Engineer: The target is the DUF4829 domain-containing protein from Lachnospira eligens.

Target sequence: MEDAVKVIKRKFKHMKGFELHKVYFVDDEFSESTLQAVNAKGKKQGWTEKFTQVVYFQTDFQTPIKESDINNPEWEANTEYIHYGWTLARSDGGKWRIISEGY

Starting binder: HRRLYRALRHMYRHQRRRIAEVVENYSGEGVEEFIDEADEYFRRYDPLAEKVEALEEAGGDPEEMDRILRKMEKILDEAARLLRLMVIAALLLN

In silico complex, binder last:
Amino acid sequence: MEDAVKVIKRKFKHMKGFELHKVYFVDDEFSESTLQAVNAKGKKQGWTEKFTQVVYFQTDFQTPIKESDINNPEWEANTEYIHYGWTLARSDGGKWRIISEGY
Amino acid sequence: HRRLYRALRHMYRHQRRRIAEVVENYSGEGVEEFIDEADEYFRRYDPLAEKVEALEEAGGDPEEMDRILRKMEKILDEAARLLRLMVIAALLLN
């Protein structure tokens, strides 16, 4: 859990002009279903990796004023996002990877 | 109050855009039910947003405005949950 949050904090640290304001841990009723769905998709795409853990949390963050600093086409410049969801997954002993984000 | 309202407006706009994208890319009765349920949340949200704007213009009670904003926040959180369910279902079916 804490290591997954560090992944997101590090991501924001490397994004010019972004400000991470808050991190929420929410009770995630979808963890088991999400794990099944991601592994099923991976199998269809020929992935050999099988994820064994999923975590979900939300953030509040501010995007930069300059549109040119935005590197996600779904994000708008100079905008505050609240309760923005992040789903991360890993295999045993593996690193946390961001597998989904958004509302 | 103004900062929270603006954040909720952006969240609302993103959810509406995400629903429109789903309508374009997916079909079937199951997807339509999710969309209809999401529209119900938006129909509950809209009059509350109008009320916040009216209270803000009239210089209304800050505690009432905050209470309404918290209802709006909860509505959009539930809509976000519904959107997550729709994505999970699509991944499992495809």

Analyst: All structures and binding outcomes here are computed predictions, not measurements.

Engineer: The first step combines A80G, R81Q and L83M in the binder's third helix. What happens?

Analyst: A large predicted loss, with no reliable bound arrangement. Originally, Arg81 forms a salt bridge with target Glu29 and rests against Phe30, while Ala80 grazes target Tyr103 and Leu83 leans on it. Removing the charge or loosening the helix with glycine could hurt, but the replacements can't be judged separately.

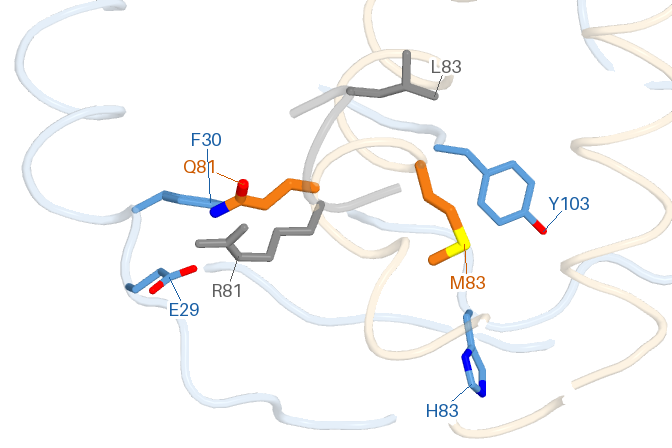
R81Q and L83M overlaid on the earlier pose, with old side chains gray, new ones orange, and target Glu29, Phe30, His83 and Tyr103 blue. Dashes in these pictures mark polar contacts in a single prediction; the discussion ignores those that don't recur across predictions.

Engineer: What about Q15N, in the first helix?

Analyst: The calculation strongly disfavors it and cannot place the binder with confidence. Gln15 only brushes target Tyr103, which hardly explains so large an effect. Asparagine's poorer fit to helices may contribute.

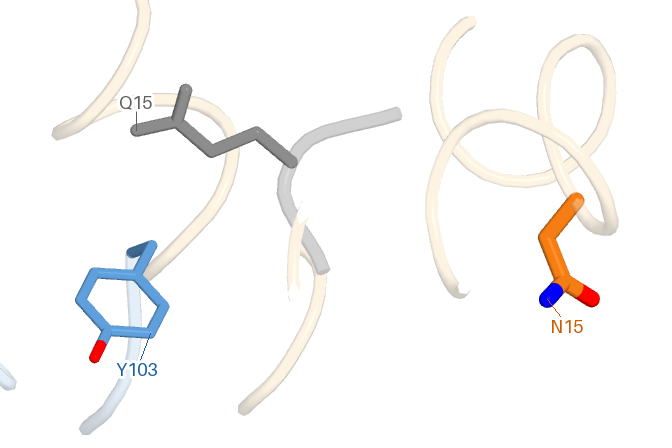
Q15N overlaid on the earlier pose, near target Tyr103.

Engineer: And N94P, at the binder's tail?

Analyst: A predicted loss, again with uncertain docking. Asn94 makes only glancing contact with target Lys44. Proline restricts the backbone and might disturb the end of the adjoining helix.

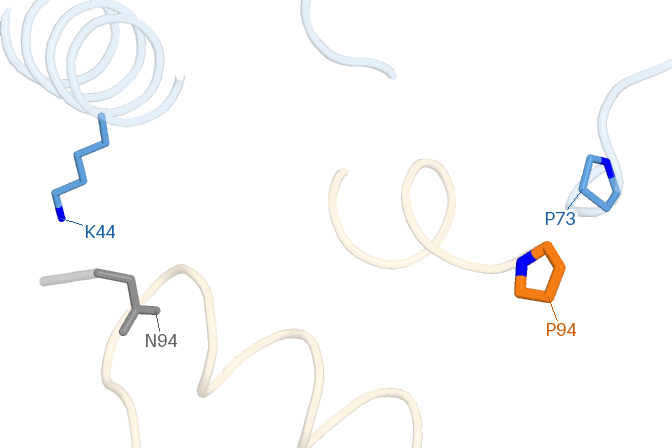
N94P overlaid on the earlier pose, with target Lys44 and Pro73.

Engineer: How do Q15S, L85M and L93Y fare together?

Analyst: The prediction is essentially unchanged, so the starting binder remains the best design so far. Ser15 grazes target Tyr103 as glutamine did, Met85 takes over leucine's hydrophobic contact with target Phe30, and position 93 stays unengaged. Glutamine is evidently dispensable at 15 in this combination.

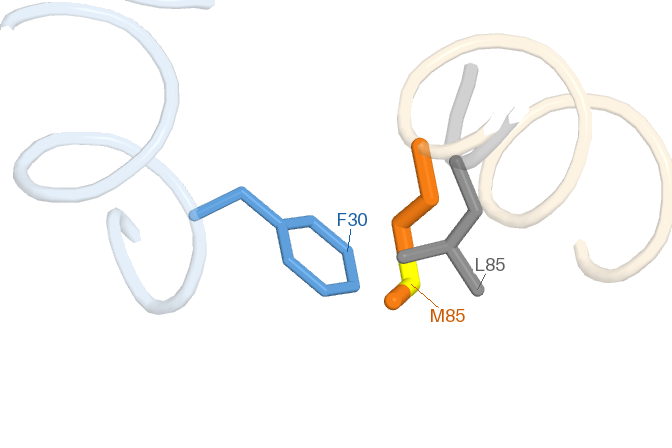
L85M beside target Phe30.

Engineer: What does R17K do in the first helix?

Analyst: It brings a large predicted loss and no dependable model of the complex. Arg17 forms a salt bridge with target Glu76. Lysine keeps the positive charge, so that contact alone doesn't explain the size of the drop.

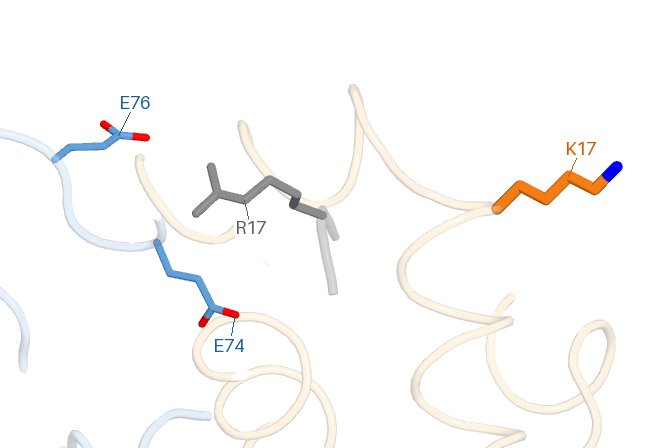
R17K overlaid on the earlier pose, with target Glu74 and Glu76.

Engineer: Suppose we combine R17L, E73L and R84Y?

Analyst: That set is disfavored by the calculation. Leu17 gives up the bridge to target Glu76, and Leu73 touches target His83 without glutamate's hydrogen bond. Tyr84 keeps target Tyr56 and hydrogen-bonds to Thr87, but loses Asp28 and Phe30. Binder Arg81 also loses its bridge to target Glu29. Shedding these charge pairs plausibly costs more than the new contact returns.

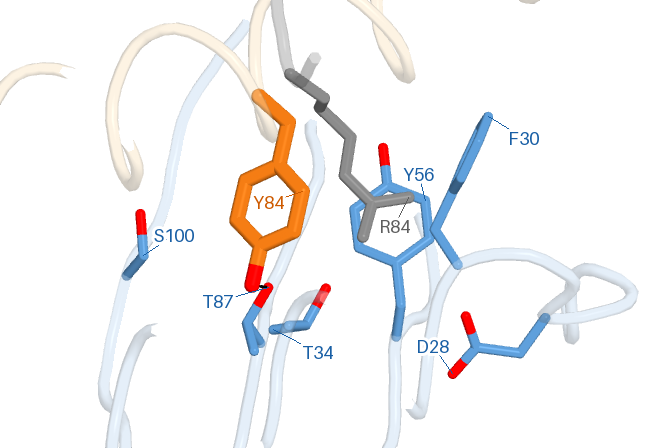
R84Y among target Asp28, Phe30, Tyr56 and Thr87.

Engineer: How about A80H, in the third helix?

Analyst: A predicted gain, and this becomes the best design so far. Alanine scarcely reaches target Tyr103. Histidine lies against it and hydrogen-bonds to target Tyr56 and the backbone of Gly102. A ring with polar nitrogens seems suited to a spot offering both aromatic surface and hydrogen-bond partners.

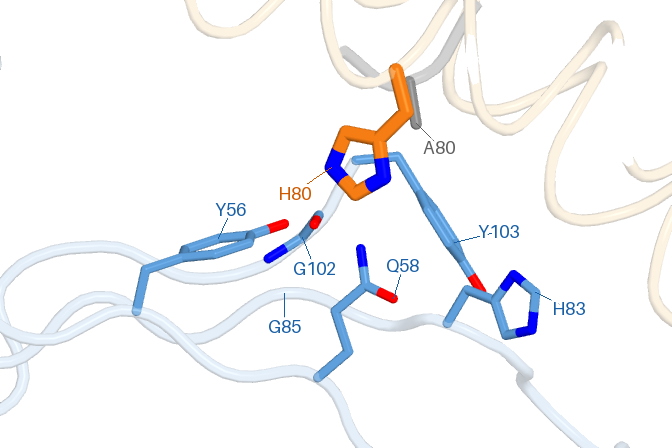
A80H with target Tyr56, Gly102 and Tyr103.

Engineer: With His80 in place, what comes of M11Y and L85V?

Analyst: The pair yields a predicted loss. In the first helix, Tyr11 extends methionine's contact with target Tyr103 to Ile82 and His83. Val85 still meets target Phe30, but binder Asp77 loses its hydrogen bond to target His83, and binder Ile88 leaves target Thr34. Valine is shorter and less comfortable in helices, though neither replacement is isolated here.

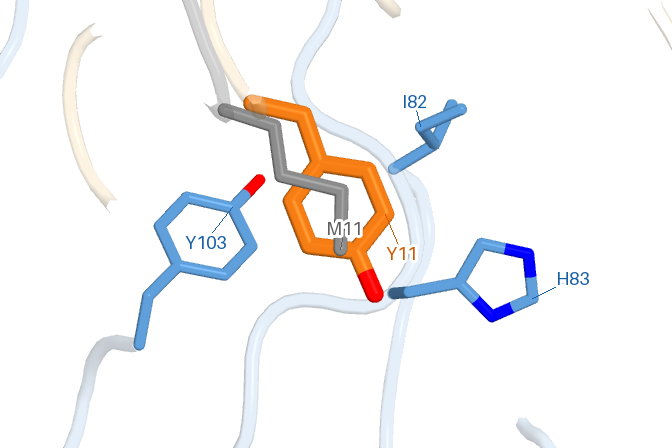
M11Y with target Ile82, His83 and Tyr103.

Engineer: What about R13M, also in the first helix?

Analyst: It is heavily disfavored, and the binder's placement becomes unreliable. In the best design so far, Arg13 forms a salt bridge with target Glu76. Uncharged methionine cannot, which suggests this acidic loop needs a positive partner.

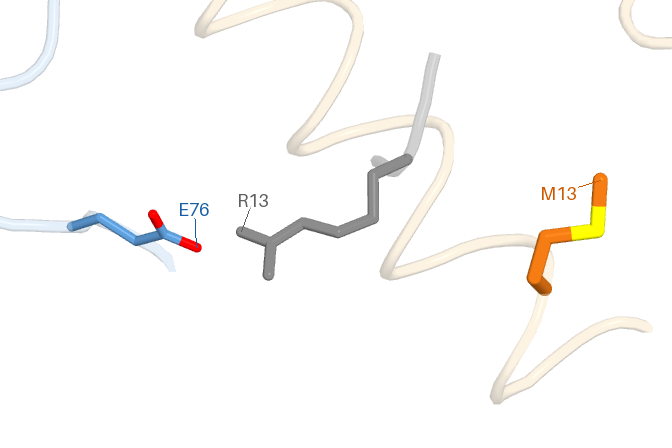
R13M overlaid on the earlier pose, beside target Glu76.

Engineer: And M11Y with R17K and L92N?

Analyst: The calculation disfavors them. Tyr11 again spans target Ile82, His83 and Tyr103, while Lys17 loses arginine's faint contact with target Glu74. Late in the third helix, Asn92 trades leucine's contact with target Gln36 for a hydrogen bond to the Ala37 backbone. Lysine is a suspect given its earlier result, but the blame is unresolved.

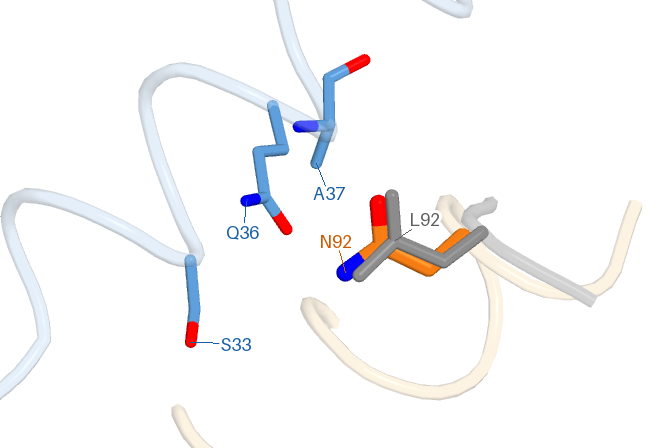
L92N with target Ser33, Gln36 and Ala37.

Engineer: What if M11Y comes with H14M and L91E?

Analyst: This is a predicted gain, and all three carry forward. Tyr11 makes the same broad contact. Met14 keeps histidine's contact with target Tyr103 but releases Glu74. In the third helix, Glu91 only skims target Ala37 and Lys44, where leucine sat against Ala37. Binder Arg18 gains a hydrogen bond to the backbone of target Tyr103. A better fit around that tyrosine may be responsible, but this step can't divide the credit.

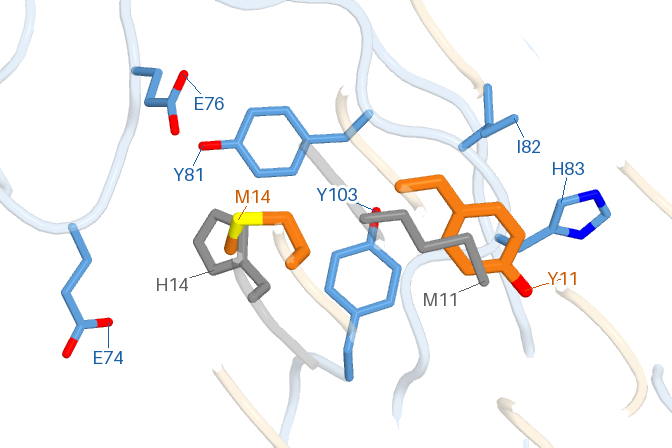
H14M and M11Y with target Glu74, Ile82, His83 and Tyr103.

Engineer: Does E24R change anything?

Analyst: It is neutral in the calculation and isn't kept. Neither side chain at this first-helix position makes lasting contact with the target, which probably explains why reversing the charge matters so little.

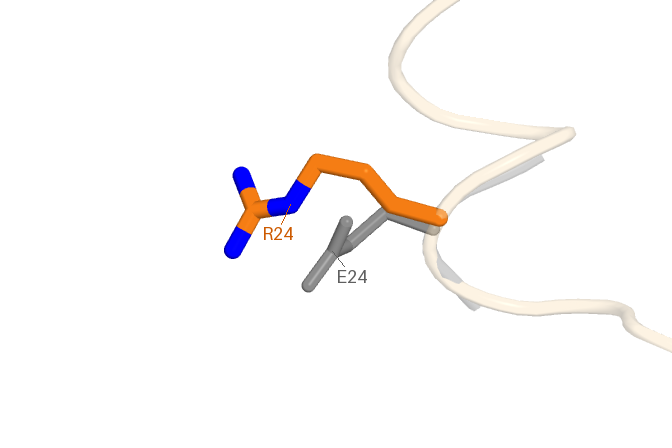
E24R, with no target residue close enough to draw.

Engineer: How do E73M, H80R and R84Y do?

Analyst: They give a predicted loss. Arg80 keeps target Tyr103 and hydrogen-bonds to Tyr56 and the backbones of His83 and Gly102. However, Met73 cannot keep glutamate's hydrogen bond to target His83. Tyr84 bonds to target Thr34 but abandons Asp28, Phe30 and Tyr56, and binder Ile88 also leaves Phe30. New hydrogen bonds apparently don't make up for these departures.

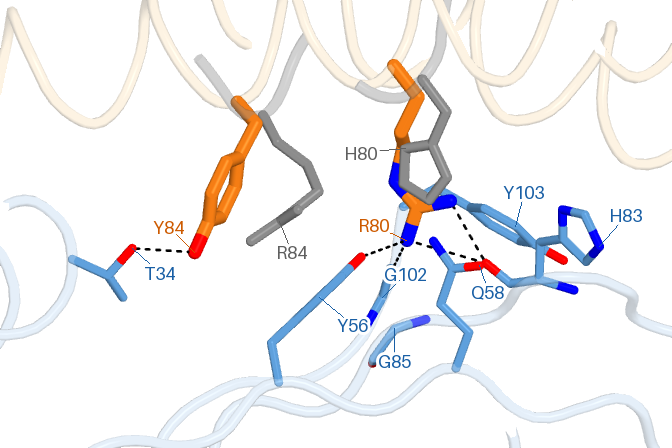
H80R and R84Y with target Thr34, Tyr56, His83, Gly102 and Tyr103.

Engineer: What happens on going back with Y11M alone?

Analyst: The reversal is disfavored. Methionine retains target Tyr103 but loses Ile82 and His83, and binder Arg18 lets go of Tyr103. This isolates a predicted benefit from Tyr11 in this background, probably from its broad ring, even though it appeared in two losing combinations.

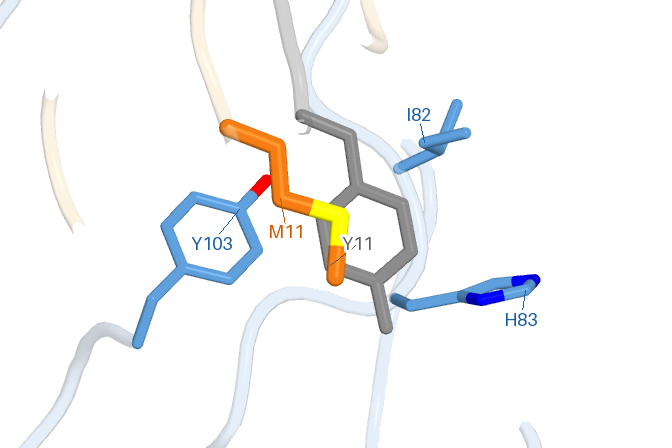
Y11M with target Ile82, His83 and Tyr103.

Engineer: And E73N with H80Y?

Analyst: Together they produce a predicted loss. Asn73 preserves the hydrogen bond to target His83, while Tyr80 keeps the contact with target Tyr103 and bonds to the Gly102 backbone. The contacts don't account for this result.

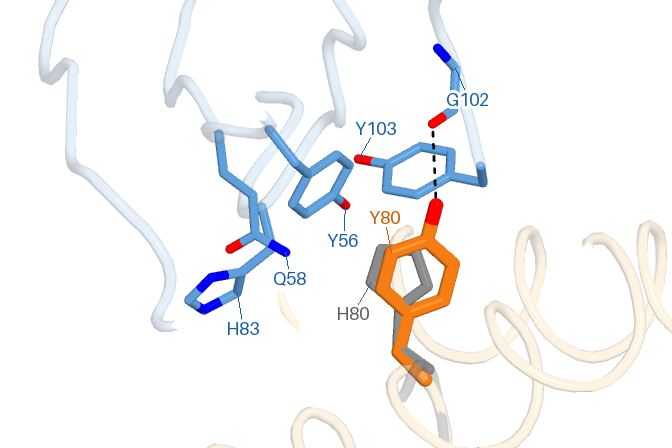
H80Y with target Tyr56, Gly102 and Tyr103.

Engineer: What about H80A by itself?

Analyst: The calculation disfavors it. His80 rests against target Tyr103, whereas alanine makes no sustained contact. Histidine's hydrogen bonds aren't evident in this background, so its reach to the tyrosine may be the more consistent advantage.

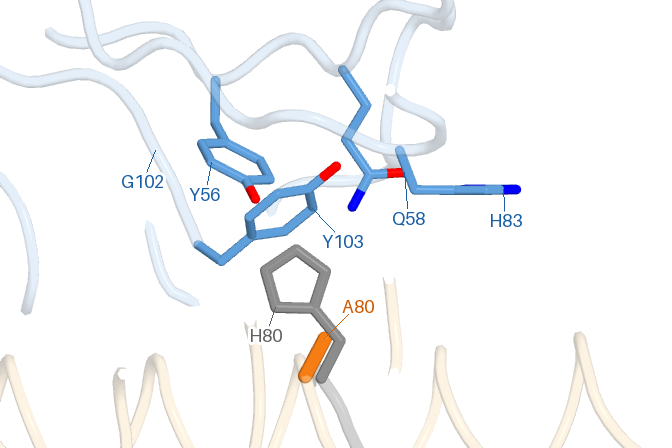
H80A near target Tyr56, Gly102 and Tyr103.

Engineer: And L92N by itself?

Analyst: Predicted binding stays about level, so Leu92 remains. Asparagine keeps the contacts with target Gln36 and Ala37 and adds hydrogen bonds to the backbones of Ser33 and Ala37. These may simply offset the loss of leucine's hydrophobic surface.

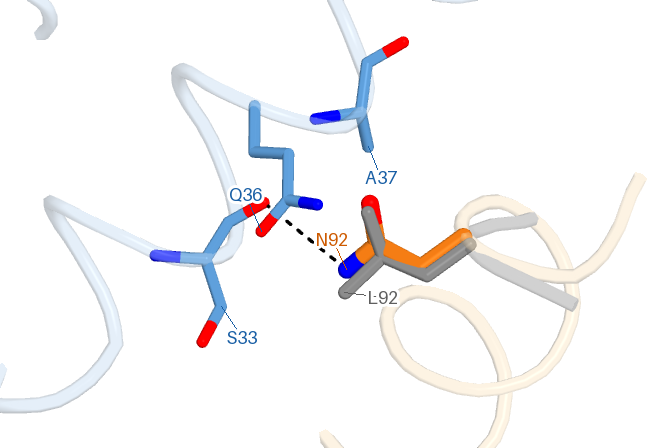
L92N beside target Ser33, Gln36 and Ala37.

Engineer: How does R84T with L92Q turn out?

Analyst: As a large predicted loss. Short, uncharged Thr84 loses target Asp28 and Phe30 and hardly reaches Tyr56. Gln92 shifts to target Ala37 and Ala40, with a backbone hydrogen bond to Lys44. Binder Arg81 loses target Glu29, and binder Ile88 loses Phe30. Every set that replaces Arg84 fares worse, which implicates it without isolating it.

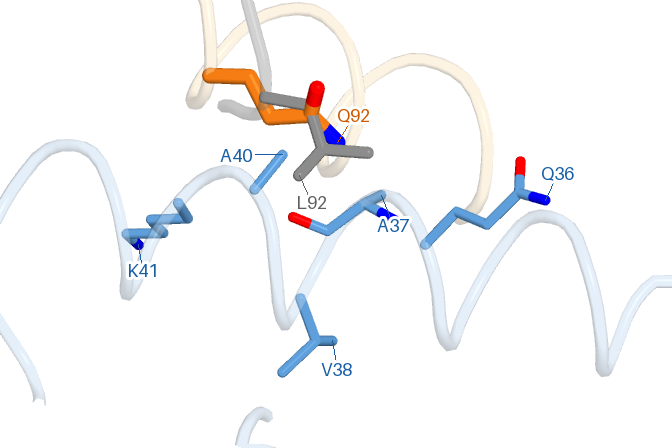
L92Q, with the old binder overlaid on the new pose, near target Gln36, Ala37 and Ala40.

Engineer: What do H10T and Q15L do in the first helix?

Analyst: They are favored by the calculation, and both are kept. Thr10 maintains histidine's contacts with target Thr79 and Tyr81. Leu15 settles against target Tyr103, which glutamine wasn't holding. Binder Ala7 also gains target Glu80, and binder Met14 gains target Tyr81. More hydrophobic cover for Tyr103 is a plausible reason, though either replacement could contribute.

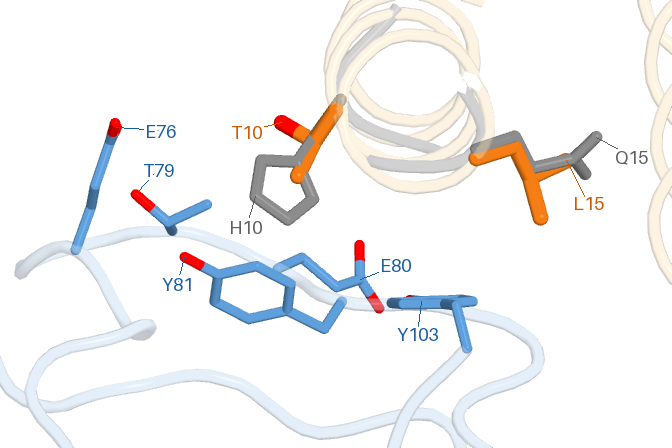
H10T and Q15L with target Thr79, Tyr81 and Tyr103.

Engineer: Which design is best overall?

Analyst: That one, carrying H10T, M11Y, H14M, Q15L, A80H and L91E. It shows a large predicted gain over the start, with a confidently modelled interface.

Final binder: HRRLYRALRTYYRMLRRRIAEVVENYSGEGVEEFIDEADEYFRRYDPLAEKVEALEEAGGDPEEMDRILRKMEKILDEAHRLLRLMVIAAELLN

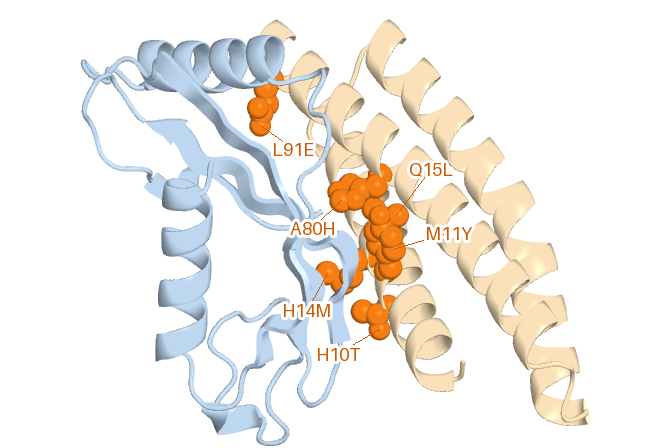
The final complex, with the target pale blue, the binder pale orange and side chains that differ from the start as orange spheres.

Engineer: So what does this target want from a binder?

Analyst: The predictions favor aromatic and hydrophobic side chains around target Tyr103, supplied by binder Tyr11, Met14, Leu15 and His80, with Arg18 bonding to its backbone. Tyr11 and His80 have the most direct support. Small or hydrophobic residues at binder positions 7, 8 and 10 cover the target strand around Tyr81 and Ile82, while binder Glu73 hydrogen-bonds to target His83.

They also favor arginines facing the target's acidic residues: binder Arg3 with Glu80, Arg13 with Glu76, Arg17 with Glu74, Arg81 with Glu29 and Arg84 with Asp28. The last two join hydrophobic Leu85 and Ile88 around target Phe30. Binder position 92 accepts leucine or asparagine against the target helix.

The changes to avoid, by these predictions, are methionine at 13, lysine at 17, asparagine at 15, proline at 94, and returning to Met11 or Ala80. Replacing Arg81 or Arg84 also looks risky, although that evidence comes only from combined replacements.